# A helical minibinder against a DUF3427 domain-containing protein

The starting design was a 91-residue minibinder that laid two helices across its target, a DUF3427 domain-containing protein from Bacilli (possibly just one domain of it). All structures and binding effects described here were computed, and none was measured.

Target sequence: MKKNLKKSINGVPPFKLYEQYQMIDAALLSNYRKIYSSFRGTGLLRNNKEYFLFVDLHKEEYAKESINCKDEFINQSYFQWETPNSTTQTSDRGKDIILNNDRGVSLHLFVRKYREIDGKSEPYIYIGKGNTVEYLGEKPITVKLELENEVPASLYDEFVQKV

Starting design: QEDEEDEKEFREQEELFGLFMRQFRKMLRELREDIIQLKKLLRNGKGLSEEDREELKKELKSLEEEYREDRHEYRYLIKRYKAFVKEWRAQ

In silico complex, binder last:
């Protein structure tokens, strides 16, 4: 009991590969003490050198015209992701993302196929850390993330399967 | 001193739970009020063009989905808080 409490407070990020999470888990486990609602609007939570990327692969049809439709797996080892629309390559956030290794920044990728099924919210799956190997553009920046862990074939097939 | 450190960690984590629970209650209240207002506009909106009516319907659907997701996450937060308190009390 006490050791679980201490781990939660003092924790090395306890995210386990391919386990299910909610966005609030990233805030709770990283001791995020800022306004949570601003994080939800972008799907990107920054806490010091830890960035948590929450990505919906299937965007809603009624979604706003500015919603990225380029967030997708390239293959089992690479993921394409677009930053929030305000992000420039010269901004602190932009540099942290595109030069994450050089700046000691961890990019944590969480993915769900659908926001909800039958009116029920779906959890995110933790895909692991990614490192930016290519980037292009401004507002948003399109980045190619090399995943530190190859996504298992069965899970990858579920994410890329159109049903 | 270990007991003091444990109690400090518990209070800090309890404060964090409180912070998020307050934020979720505020978000849910504001979303519910916006949804109610949009439904009233759609029900009683004289002078709305067909195009305006369709845009409001899209916004309403978006807000309702956001509300369901926030409510689900809030209930998850409450469940985690209860487990956190239960684990502390079982010591």
């Amino acid at each position: 009991m006490k050791k679980n409490l201490k781990k939660s407070i003092n924790g090395v990020p306890p995210f386990k590969l391919y386990e299910q999470y909610q966005m609030i888990d990233a805030a709770l486990l990283s001791n995020y003490r800022k306004i949570y609602s601003s994080f939800r609007g972008t799907g990107l939570l920054r806490n010091n050198k830890e960035y948590f990327l929450f990505v919906d692969l299937h965007k809603e049809e009624y979604a706003k015209e500015s919603i990225n439709c380029k967030d997708e797996f390239i293959n089992q080892s690479y993921f394409q992701w677009e930053t929030p629309n305000s992000t420039t390559q010269t901004s602190d956030r932009g540099k942290d993302i595109i030069l994450n290794n050089d700046r000691g920044v961890s990019l944590h990728l969480f993915v769900r196929k659908y926001r909800e099924i039958d009116g029920k919210s779906e959890p995110y799956i933790y895909i692991g850390k990614g490192n930016t190997v290519e980037y292009l553009g401004e507002k948003p920046i399109t980045v190619k993330l090399e995943l530190e862990n190859e996504v298992p074939a069965s899970l990858y097939d579920e994410f890329v399967q159109k049903v | 001193q270990e007991d003091e450190e444990d109690e400090k960690e518990f209070r800090e984590q309890e404060e964090l739970f409180g912070l998020f629970m307050r934020q979720f209650r505020k978000m849910l209240r504001e979303l519910r009020e916006d949804i109610i207002q949009l439904k009233k506009l759609l029900r009683n909106g004289k002078g709305l063009s067909e195009e305006d009516r369709e845009e409001l319907k899209k916004e309403l659907k978006s807000l309702e989905e956001e509300y369901r997701e926030d409510r689900h996450e809030y209930r998850y937060l409450i469940k985690r808080y209860k487990a956190f308190v239960k684990e502390w009390r079982a010591q």

On the binder's first helix, L16, F17, F20 and F24 covered a largely hydrophobic target patch around I24, L28 and Y36. The second helix presented a more polar face, running from the target's Y62, past its R115, R40 and D25, to its L5.

1. The first step was F84L, near the end of the second helix, where the phenylalanine rested against target L5. Were it adopted, the model predicted, the target would be held far more weakly. The variant could not be placed on the target with confidence. Leucine is still hydrophobic, so the ring's size or shape may have mattered. The starting design remained the running best.

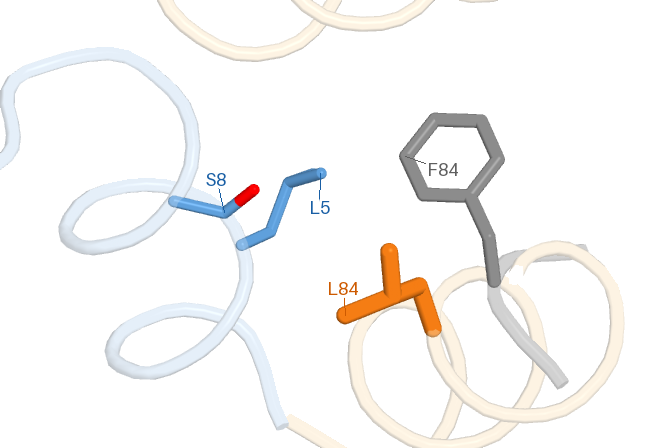
F84L overlaid on the earlier design's pose near target L5 and S8, with the old side chain gray, the new one orange and target residues blue. Each close-up shows one of several predicted models, with close polar atoms joined by dashes; a bond that most other predictions lack is treated as absent in the text.

2. F84N put a small polar amide in place of the same ring beside target L5. From what the model said, it likely diminished binding greatly, and no reliable pose emerged. With both an aliphatic and a polar replacement faring badly, the simplest reading was that the site favored a large aromatic surface. F84 stayed.

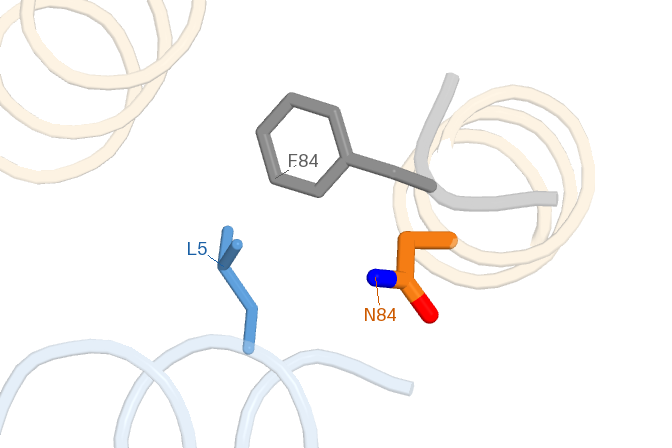
F84N overlaid on the earlier design's pose, beside target L5.

3. H72N changed a second-helix histidine that hydrogen-bonded to target Q22 and lay against target S121. Versus the running best, it was predicted to bind far worse, and it was dropped. Its placement was too uncertain to read contacts from. Asparagine can form hydrogen bonds too, but perhaps lacked the reach or flat surface of the imidazole.

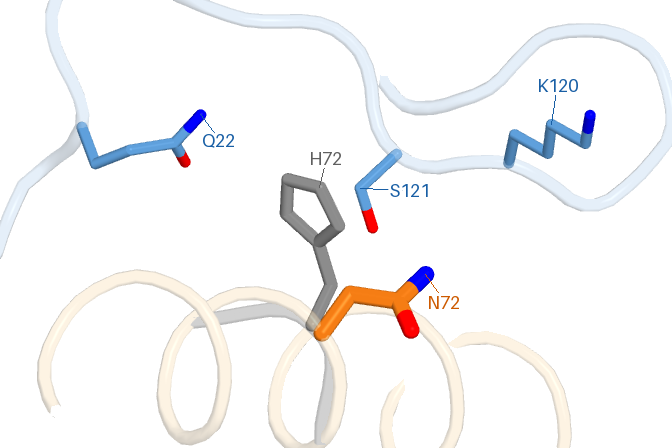
H72N on the earlier design's pose, with target Q22, K120 and S121.

4. K58Y replaced a lysine, earlier in the second helix, that had no consistent contact with the target. After the mutation, the binder showed approximate parity in predicted affinity with the running best. The tyrosine only grazed target A63, probably burying too little surface to matter, and was not carried forward.

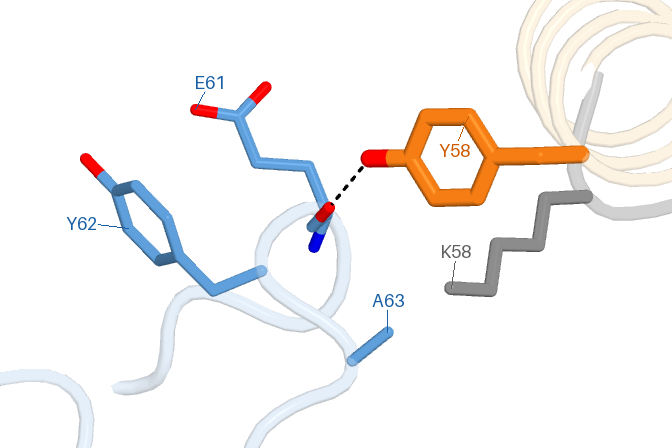
K58Y with target E61, Y62 and A63.

5. H72S returned to the histidine that met target Q22 and S121. With serine adopted, the target was expected to be held much more weakly. The model settled on no dependable arrangement of the complex. A hydroxyl so close to the backbone probably could neither reach Q22 nor fill the ring's space, and the histidine was kept.

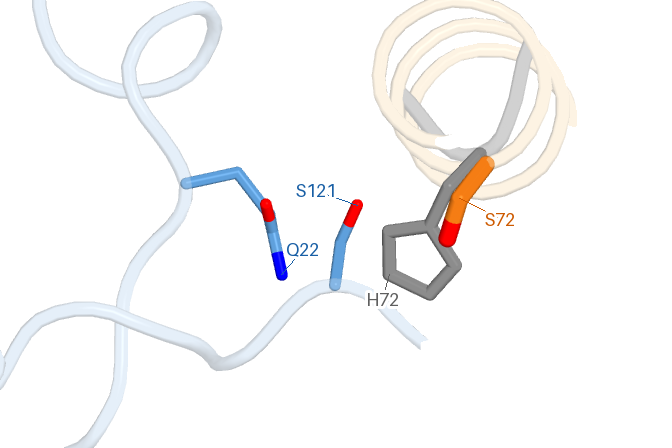
H72S on the earlier design's pose, with target Q22 and S121.

6. H72T tried a β-branched side chain at that same position facing target Q22 and S121. By the model's account, it likely reduced binding sharply, again leaving the pose unresolved. Asparagine, serine and threonine are all smaller than histidine and none is a strong helix former, so lost contact, perhaps with a less stable helix, could account for all three results. H72 remained.

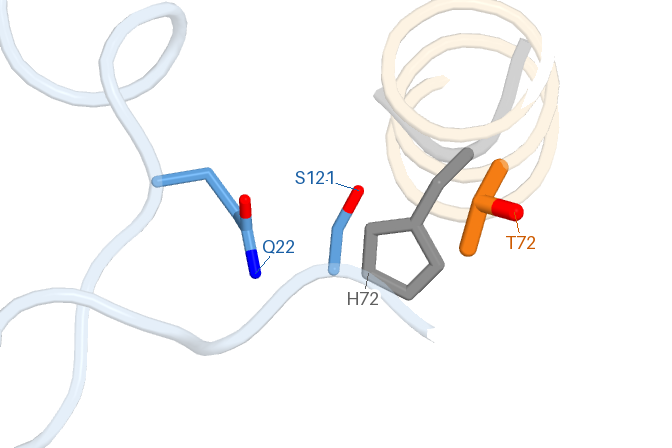
H72T on the earlier design's pose, with target Q22 and S121.

7. W88F reduced the size of an aromatic residue near the binder's C-terminus that made no persistent target contact. Against the running best, the variant was computed to bind far worse, and it had no trustworthy pose. The contacts did not explain this. The tryptophan, which was retained, may have supported the binder's own fold.

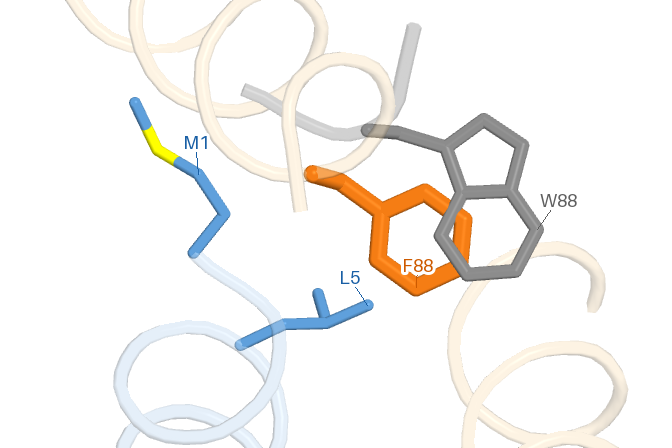
W88F superposed on the earlier design's pose, near target M1 and L5.

8. Y76N altered a second-helix tyrosine that lay across target Q22, I24 and D25 and hydrogen-bonded to that aspartate. After this mutation, the binder showed a large loss in predicted affinity relative to the running best. No new contacts could be assigned with confidence. Asparagine was presumably too short to cover that surface and reach D25, so Y76 stayed.

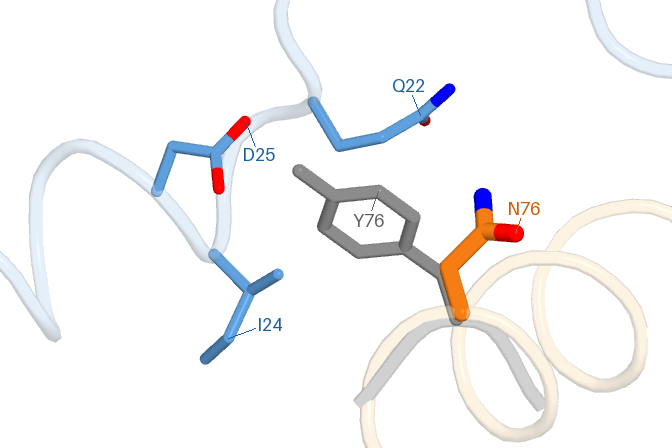
Y76N superposed on the earlier design's pose, with target Q22, I24 and D25.

9. M27W changed a first-helix methionine that nestled against target S37 and R40. Were it adopted, the modelled hold on the target would be weaker, a plain loss though short of the severe ones. The pose was uncertain, but a rigid, bulky indole may not have fitted where a flexible methionine did. The mutation was set aside.

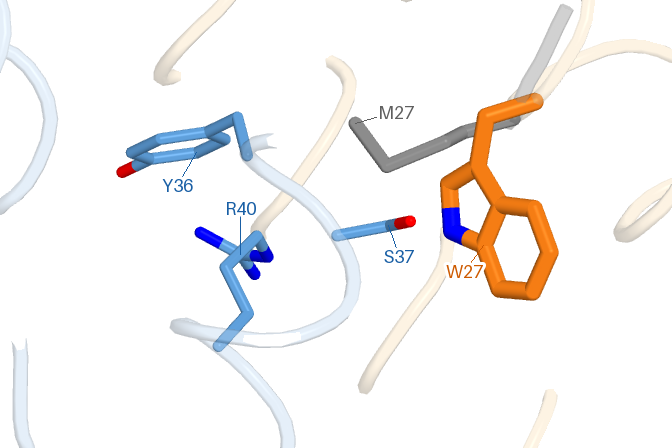
M27W on the earlier design's pose, with target Y36, S37 and R40.

10. E73Y replaced a second-helix glutamate that packed against target I24 and Y36, hydrogen-bonded to the I24 backbone and to Y36, and formed a salt bridge with target R40. From what the model said, it likely diminished binding severely, and no convincing complex formed. Tyrosine would remove the charge and probably crowd a site suited to a compact carboxylate. E73 was kept.

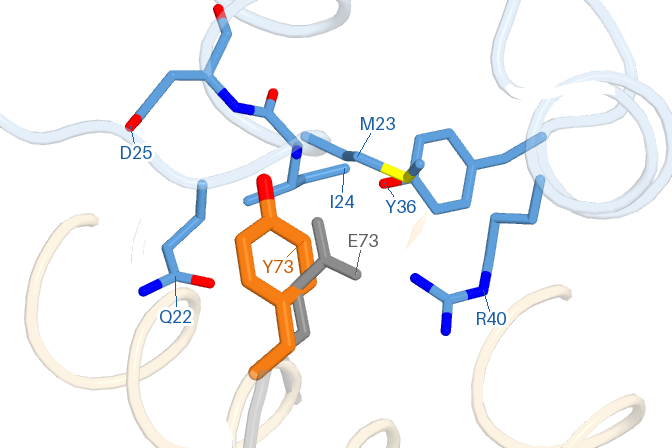
E73Y on the earlier design's pose, among target Q22, M23, I24, D25, Y36 and R40.

11. F20Y added a hydroxyl to the first-helix ring seated among target I24, A27, L28, Y32 and Y36. Versus the running best, it was predicted to bind about equally well. The tyrosine kept that packing and hydrogen-bonded to the backbone of target Y32. Elsewhere, binder M27 gained contact with target Y36 and binder W88 with target K2, while binder E65 lost touch with target Y62. The new hydrogen bond may only have repaid the cost of stripping water from the hydroxyl. The starting design was still the running best.

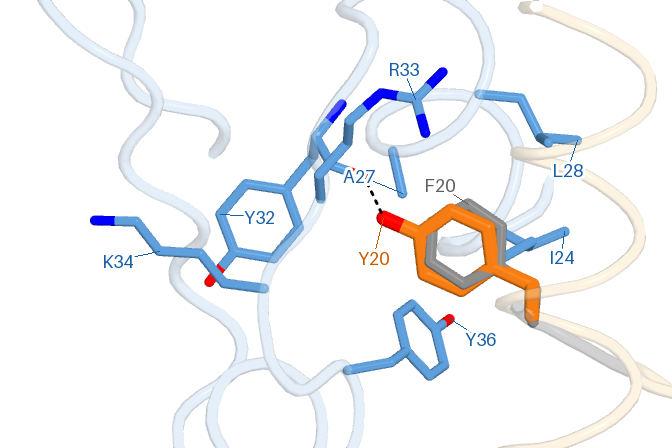
F20Y among target I24, A27, L28, Y32, R33, K34 and Y36.

12. E65S shortened a second-helix glutamate that leaned on target Y62 and sat close to target E116. After the mutation, the binder showed a gain in predicted affinity over the running best. The serine only brushed target Y62, R115 and E116, while binder E69 acquired a salt bridge to target R40. With so little direct contact, the benefit plausibly came from relieving repulsion between the glutamates, perhaps helped by that new bridge. E65S was carried forward.

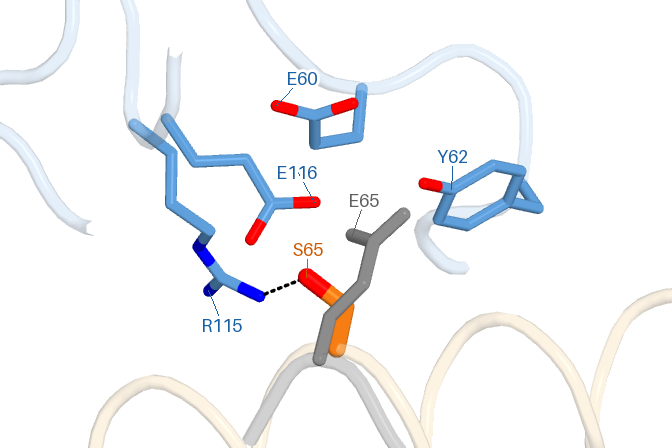
E65S with target E60, Y62, R115 and E116.

13. E66Q, made on the E65S design, swapped acid for amide at the neighboring position, which had only marginal contact with target R115. With it adopted, the target was predicted to be held more tightly. The glutamine hydrogen-bonded to R115. Removing an acid near an arginine might seem costly, but this one had formed no steady salt bridge, and a neutral amide may have been easier to bury beside the binder's acidic E69 and D70. E65S+E66Q became the running best.

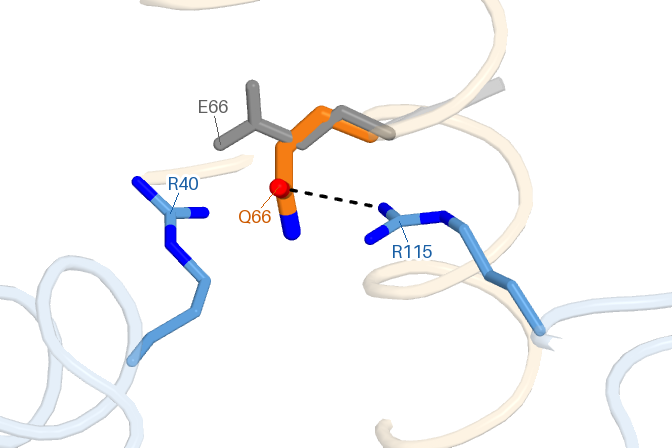
E66Q with target R40 and R115.

14. Y76H put a smaller aromatic ring in place of the tyrosine that covered target Q22, I24 and D25 and hydrogen-bonded to the last of these. According to the model, it likely weakened binding greatly, and the variant's position on the target was uncertain. Taken with Y76N, this suggested that the site needed tyrosine's length, its broad surface or its hydroxyl. The running best was unchanged.

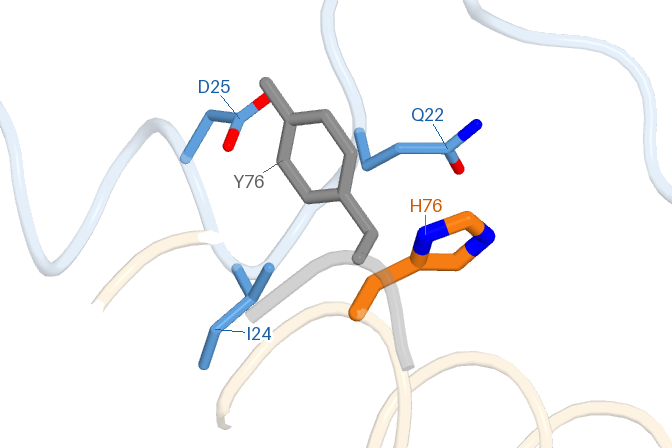
Y76H with target Q22, I24 and D25.

15. S62A removed the hydroxyl from a second-helix serine that, in the running best, only skimmed target Y62. Versus that design, it was computed to bind better. The alanine packed against target Y62, although binder F24 lost contact with target I24. A methyl group probably suited the aromatic ring better, and alanine's preference for helices may also have helped. The mutation was kept.

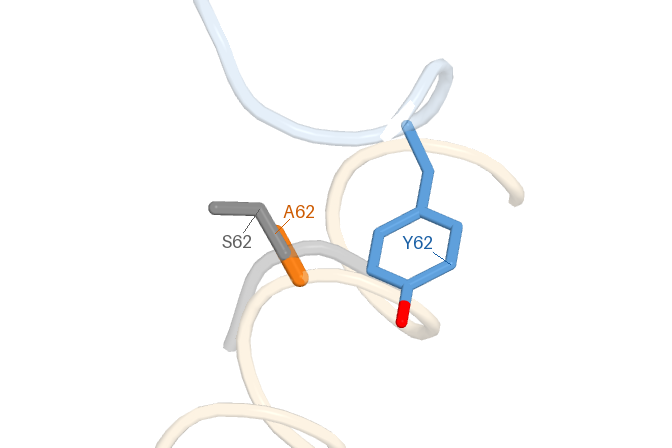
Binder mutation S62A beside target Y62.

The best design overall was S62A+E65S+E66Q, which was predicted to bind far better than the start and had a confidently modelled interface.

Final design: QEDEEDEKEFREQEELFGLFMRQFRKMLRELREDIIQLKKLLRNGKGLSEEDREELKKELKALESQYREDRHEYRYLIKRYKAFVKEWRAQ

In that complex, binder K58, K61, A62 and S65 gathered around target Y62. Binder S65 now hydrogen-bonded to target R115 and E116, and binder Q66 lay against target R40 while keeping its bond to R115.

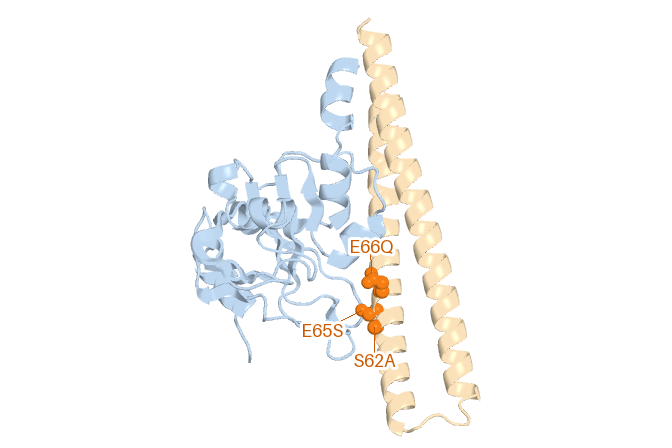
The whole final complex, with the target pale blue, the binder pale orange and the side chains that differ from the start as orange spheres.

Taken together, the predictions favored a binder that covered the target's I24, L28 and Y36 patch with hydrophobic side chains, centered on phenylalanine or tyrosine at position 20. Alongside these, they favored glutamate at 73 for the target's I24 backbone and Y36, tyrosine at 76 for its D25, and histidine at 72 against its S121. Salt bridges from binder D6, R68, E69, D70 and R80 to target K6, E116, R112, R40 and D25, respectively, were present in both the starting and final designs, though none was tested by mutation. Facing the target's Y62, R115 and E116 loops, neutral side chains did best: alanine at 62, serine at 65 and glutamine at 66. The predictions argued against acids at 65 and 66, tryptophan at 27, tyrosine at 73, and smaller replacements for H72, Y76, F84 or W88, even where the original residue showed little contact with the target.